The target is the bacterial large ribosomal subunit protein uL22.

Here is its sequence: MQMQARYIPSEYRALYRYARISPRKARLVVDVVRNKQVDEALAILSTMPHRAARMVEKVIASALANAIDQQEPDPKKLHVVKIWVDEGPRLKRLRPISRGMATIIQRRMCHIGVHLGYPERG

And here is our starting nanobody, numbered sequentially along the chain: EVQLVESGGGLVQPGGSLTLSCAASGFSFSVFDMAWYRQAPGKKRELVAGILSSGSTDYMDSVKGRFTISRDNAKNSVYLQMNSLRAEDTAVYYCATKFGFSDSFLEEEFRLWGQGTLVTVSS

This is the structural model for those sequences.
Amino acid sequence: MQMQARYIPSEYRALYRYARISPRKARLVVDVVRNKQVDEALAILSTMPHRAARMVEKVIASALANAIDQQEPDPKKLHVVKIWVDEGPRLKRLRPISRGMATIIQRRMCHIGVHLGYPERG
Amino acid sequence: EVQLVESGGGLVQPGGSLTLSCAASGFSFSVFDMAWYRQAPGKKRELVAGILSSGSTDYMDSVKGRFTISRDNAKNSVYLQMNSLRAEDTAVYYCATKFGFSDSFLEEEFRLWGQGTLVTVSS
């Protein structure tokens, strides 16, 4: 019996840790696609020029890949049932200014998580 | 269903040209990084060319200047233009989709593969 191989999970998940984008920019993008069907979400993201949109696309794509690996019957009908942004660590960088001097700047990072599934079983 | 289908393979003389196509169905093509791999009989499968969803490309050294990878997101397709073909280019060519976050083209990150199309370069 292939019970584990034929079990269809209720959700498919991905987590993009240490994304090199500020949490604020990432949140603007995730809020637009929350609760959308995956095809609609990806269509919306494709029209957005922001680098954060490309990253949100990647995390949704990764969850879709997991769904395909787990033999989801119709990946296009999945919805973005949960999506969130957590603040990550900051990366310290030196940026030259003038006269041989440099300043320390901090590059923000975040973690972007997504669950794909069916809302309320239906 | 979710699949990649390659086409455009065939027999060509050394120095000739060939265009391979890969059509994706069942998923949104535009968000995925894509690559062409090839495998000659008895050899390991090797990366030929990759193209990120951003459009950025990379090539193995032996094909640089001869092969060009491109994508058309509206047609859900990726292409490999092969010029100045050599006998050592003879292989089955595979289209593959990367399911990872990195900008690298590590073979283990490519989890969806086409069936392959045979390219034979011979006199």

Nothing here is measured in a lab: every structure and every effect is a computed prediction.

## Gly26Ala

We begin in the binder's CDR1, where Gly26Ala adds a methyl group. The starting design has no reliable placement on the target, so we can't say what Gly26 touches. The change seems to diminish predicted affinity. The mutant can't be placed either, leaving no contacts to explain why, and we keep glycine.

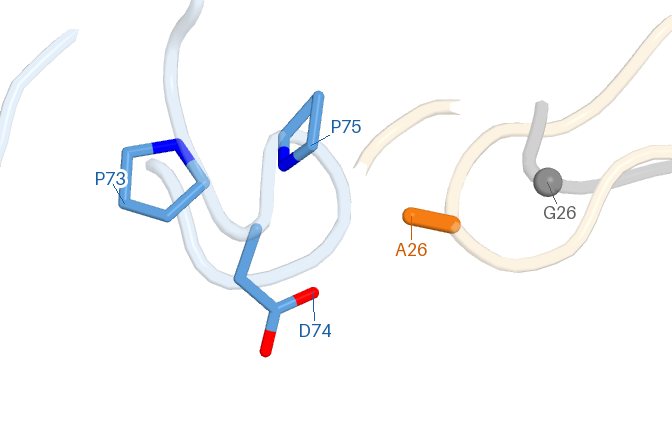
Gly26Ala near target Pro73, Asp74 and Pro75, with the old side chain gray, the new one orange and the target's residues blue. Dashes in these pictures mark polar contacts in a single prediction; the text goes by what most predictions agree on, which may be fewer bonds.

## Arg111His

Over in CDR3, Arg111His replaces a long, positive side chain whose partners are also unknown. The binder with this change is predicted to underperform the parent sequence, our best design so far. Its position remains uncertain, so the cause does too. Arginine stays.

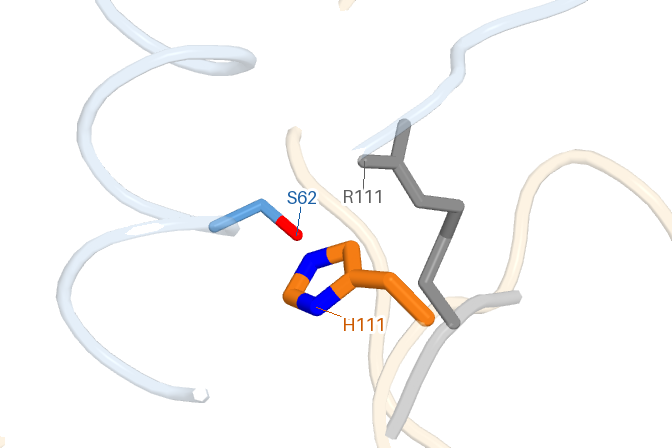
Arg111His near target Ser62, with the old binder laid onto the new pose.

## Phe99Gly

Phe99Gly strips an aromatic ring from CDR3, again with no trustworthy contacts to go on. This mutant is computed to bind far more tightly than the parent sequence. We now have a credible complex, with Gly99 just grazing target Ala61, Ser62 and Ala65. Perhaps the ring keeps the binder off this helix, or glycine lets the loop bend to fit. We carry Phe99Gly forward.

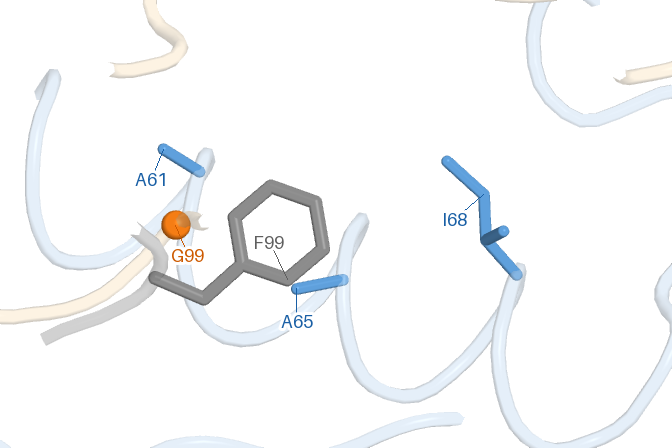
Phe99Gly beside target Ala61, Ala65 and Ile68.

## Phe32Leu

Back in CDR1, Phe32 rests against target Leu64, Ala65 and Ile68. Phe32Leu, a smaller hydrophobic option, seems to reduce predicted affinity. Leucine reaches only target Ala61. Binder Arg111 gains a salt bridge to target Asp69, and binder Leu112 meets target Ile68, but apparently these don't make up for the shorter reach along the helix. We keep phenylalanine.

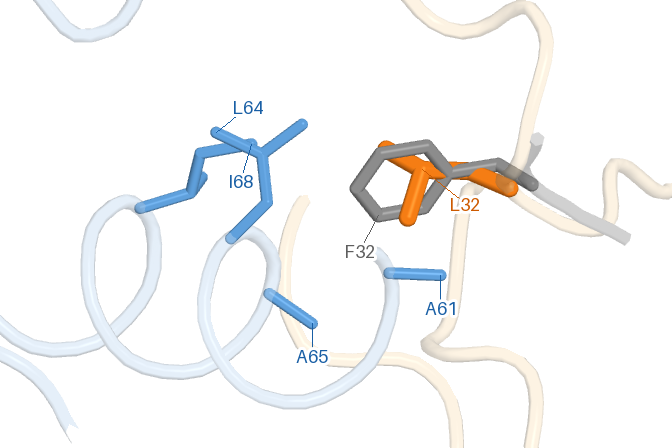
Phe32Leu facing target Ala61, Leu64, Ala65 and Ile68.

## Phe32Glu

Phe32Glu puts an acid in place of that same ring on target Leu64, Ala65 and Ile68. The resulting binder is predicted to fall far behind the parent sequence, and it can no longer be placed reliably. Burying a charge against a nonpolar patch is probably too costly, and we drop the change.

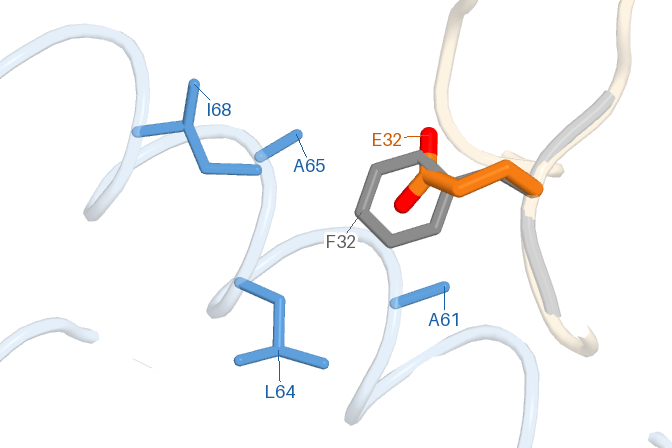
Phe32Glu laid onto the earlier design's pose, with target Ala61, Leu64, Ala65 and Ile68.

## Val31Tyr

Next door, Val31 sits against target Leu42, Glu57 and Ala61, and Val31Tyr makes it much bulkier. Modelled binding is far looser than for the parent sequence. No dependable pose remains, which suggests that a space suited to valine can't take a tyrosine ring. Valine stays.

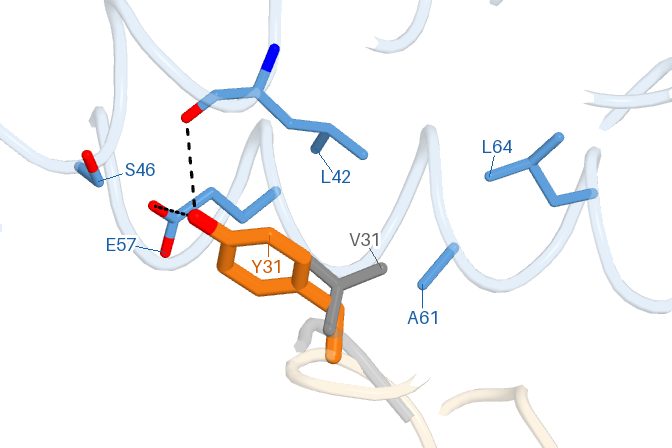
Val31Tyr among target Leu42, Ser46, Glu57, Ala61 and Leu64.

## Ser28Pro

Ser28, also in CDR1, makes a hydrogen bond to target Asp39. Ser28Pro seems to enhance predicted affinity. The hydrogen bond is gone, but proline nestles against target Leu42, Leu64 and Lys76. That packing, perhaps helped by a stiffer loop, may be worth more than the polar contact. Pro28 joins Gly99 in the parent sequence.

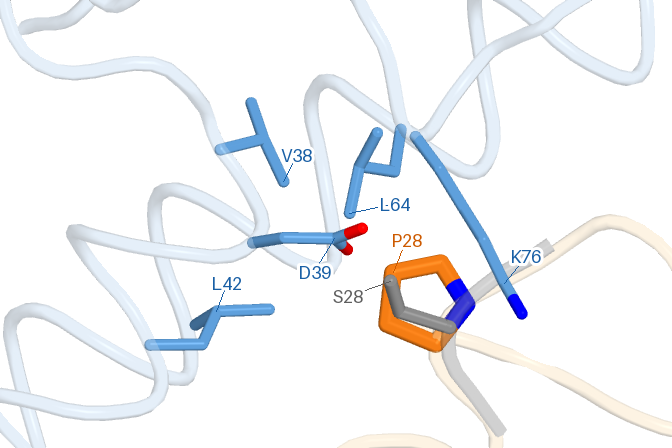
Ser28Pro with target Val38, Asp39, Leu42, Leu64 and Lys76.

## Asp103Ser

In CDR3, Asp103Ser removes an acid that forms a salt bridge with target Lys58. The binder with this change is predicted to match the parent sequence. Serine finds no lasting partner, so the bridge probably adds little, as often happens when water competes for the charges. With nothing gained, we keep Asp103.

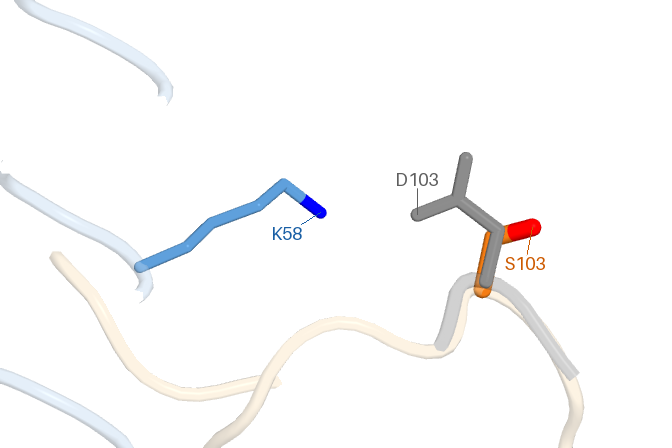
Asp103Ser near target Lys58.

## Ser30Arg

Ser30Arg lengthens a CDR1 residue that has no consistent contact with the target. The prediction is a tighter binder than the parent sequence. Arginine hydrogen-bonds to the backbone of target Leu42, lies against Ser46 and forms a salt bridge with Glu57. Its length and charge likely recruit partners that serine can't reach, and we carry it forward.

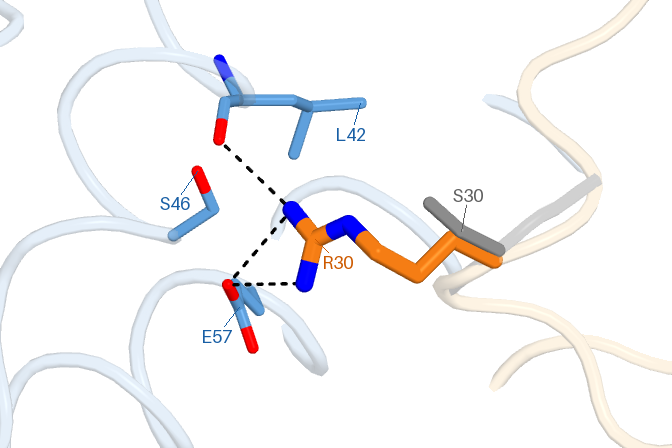
Ser30Arg with target Leu42, Ser46 and Glu57.

## Phe101Glu

Now consider Phe101 in CDR3, which spreads across target Leu15, Tyr16, Lys58, Val59 and Ser62. Phe101Glu seems to leave predicted affinity intact. Glutamate merely brushes target Ser62, while binder Arg111 picks up target Ala65. The contacts don't really explain why losing so much packing costs so little. Phe101 stays.

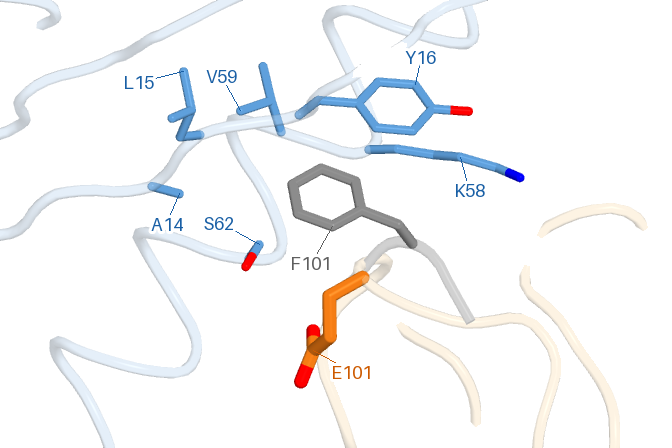
Phe101Glu beside target Leu15, Tyr16, Lys58, Val59 and Ser62.

## Arg111Ile

In the current parent sequence, CDR3's Arg111 has a hydrogen bond to target Asn66 and a salt bridge to Asp69. The binder with Arg111Ile is expected to bind about equally well. Isoleucine leans on target Ala65, Ile68 and Asp69, so nonpolar packing plausibly stands in for the polar bonds. We retain arginine.

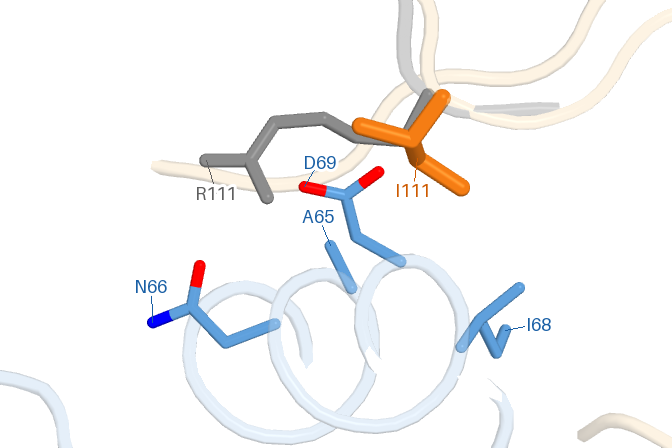
Arg111Ile with target Ala65, Asn66, Ile68 and Asp69.

## Gly100Asn

Gly100Asn adds a polar side chain where CDR3 skims target Lys58, Ala61 and Ser62. Computed binding is on par with the parent sequence. Asparagine only grazes target Lys58 and Ser62, and binder Leu112 loses its contact with target Ile68. There appears to be room here but little to grip, so glycine stays.

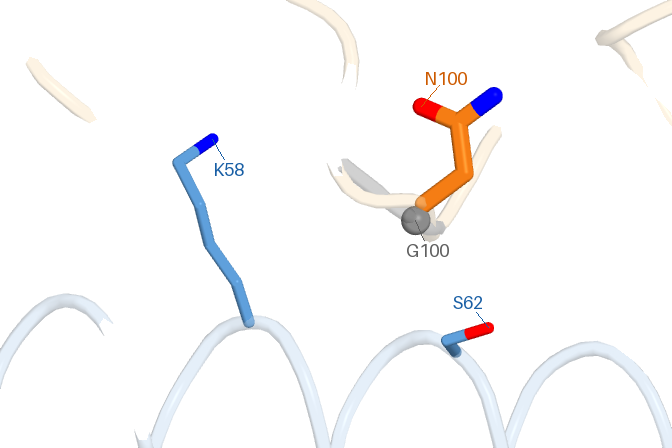
Gly100Asn near target Lys58 and Ser62.

## Phe32Met

We return to CDR1, where Phe32 now covers target Ala61, Leu64, Ala65 and Ile68. Phe32Met seems to preserve predicted affinity. Methionine holds on to both alanines, while binder Phe27 gains target Pro75 and binder Arg111 gains target Ala65. Its long, flexible chain may follow the helix better than leucine does, and those added contacts may help. The parent sequence is unchanged.

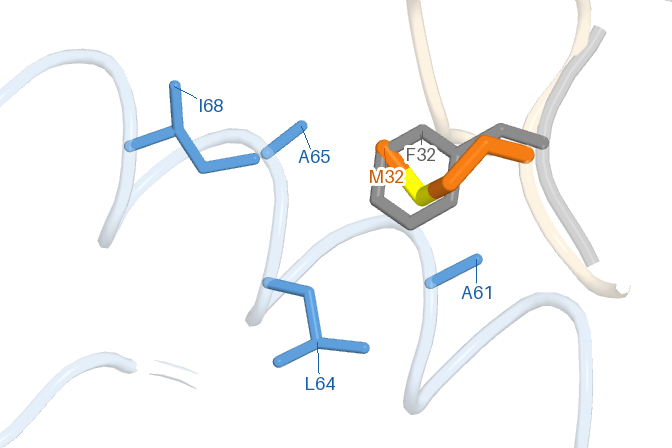
Phe32Met facing target Ala61, Leu64, Ala65 and Ile68.

## Gly100Asp

Gly100Asp brings a negative charge to the CDR3 position that lightly touches target Lys58, Ala61 and Ser62. This binder is predicted to equal the parent sequence. Aspartate makes only glancing contact with target Lys58 and Ser62, with no salt bridge. Like asparagine, it probably fits without contributing, and we keep glycine.

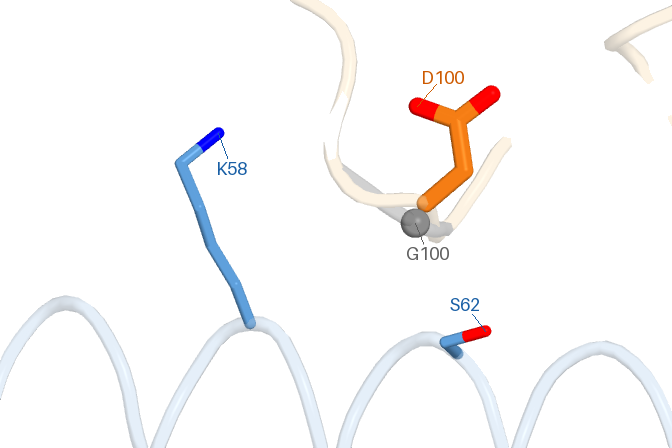
Gly100Asp near target Lys58 and Ser62.

## Phe32Ile

Phe32Ile swaps the CDR1 ring on target Ala61, Leu64, Ala65 and Ile68 for a side chain that branches close to the backbone. Predicted binding is far looser than for the parent sequence. Isoleucine touches only target Ala61, and binder Arg30 loses target Ser46, although binder Arg111 gains target Ala65. Like leucine, isoleucine falls short along the helix, and its early branch may also disturb the loop. Phenylalanine stays.

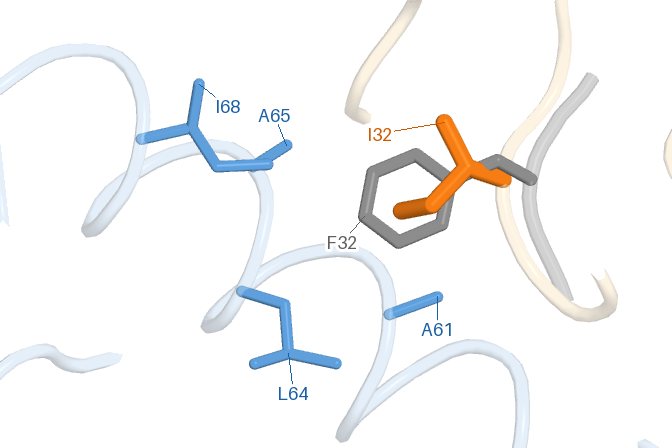
Phe32Ile facing target Ala61, Leu64, Ala65 and Ile68.

## What this target wants

Our best design combines Ser28Pro, Ser30Arg and Phe99Gly. It has a confidently modelled interface and is predicted to bind far better than the starting nanobody.

Here is its sequence: EVQLVESGGGLVQPGGSLTLSCAASGFPFRVFDMAWYRQAPGKKRELVAGILSSGSTDYMDSVKGRFTISRDNAKNSVYLQMNSLRAEDTAVYYCATKGGFSDSFLEEEFRLWGQGTLVTVSS

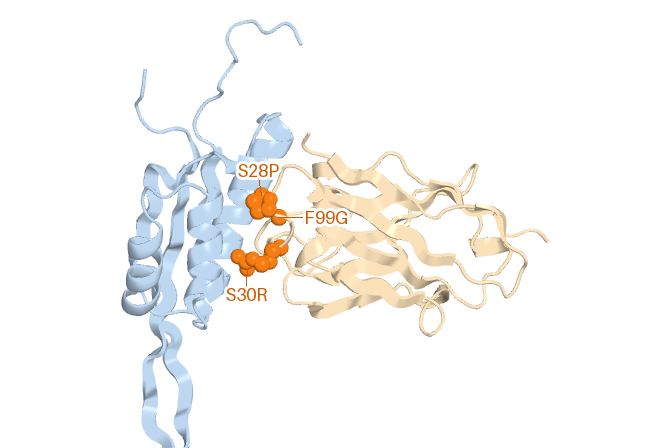
The whole final complex, with the target pale blue, the binder pale orange and the side chains that differ from the start as orange spheres.

So what should you take away? The predictions favor a binder whose CDR1 lays well-fitted nonpolar side chains on the helical surface formed by target Leu42, Ala61, Leu64, Ala65 and Ile68. On the binder, that means proline at 28, a compact valine at 31, and phenylalanine or methionine at 32, with Val2, Phe27 and Leu112 gathered around target Ile68. They also favor arginine at 30, reaching target Glu57, and above all glycine at 99, where CDR3 passes close to the helix.

Other CDR3 positions look more forgiving. The changes tried at 100, 101 and 103 leave predicted binding about the same, and 111 accepts arginine or isoleucine, though histidine fares worse in the starting design. The predictions also disfavor alanine at 26 and leucine at 32, and they weigh most heavily against phenylalanine at 99, tyrosine at 31, and glutamate or isoleucine at 32.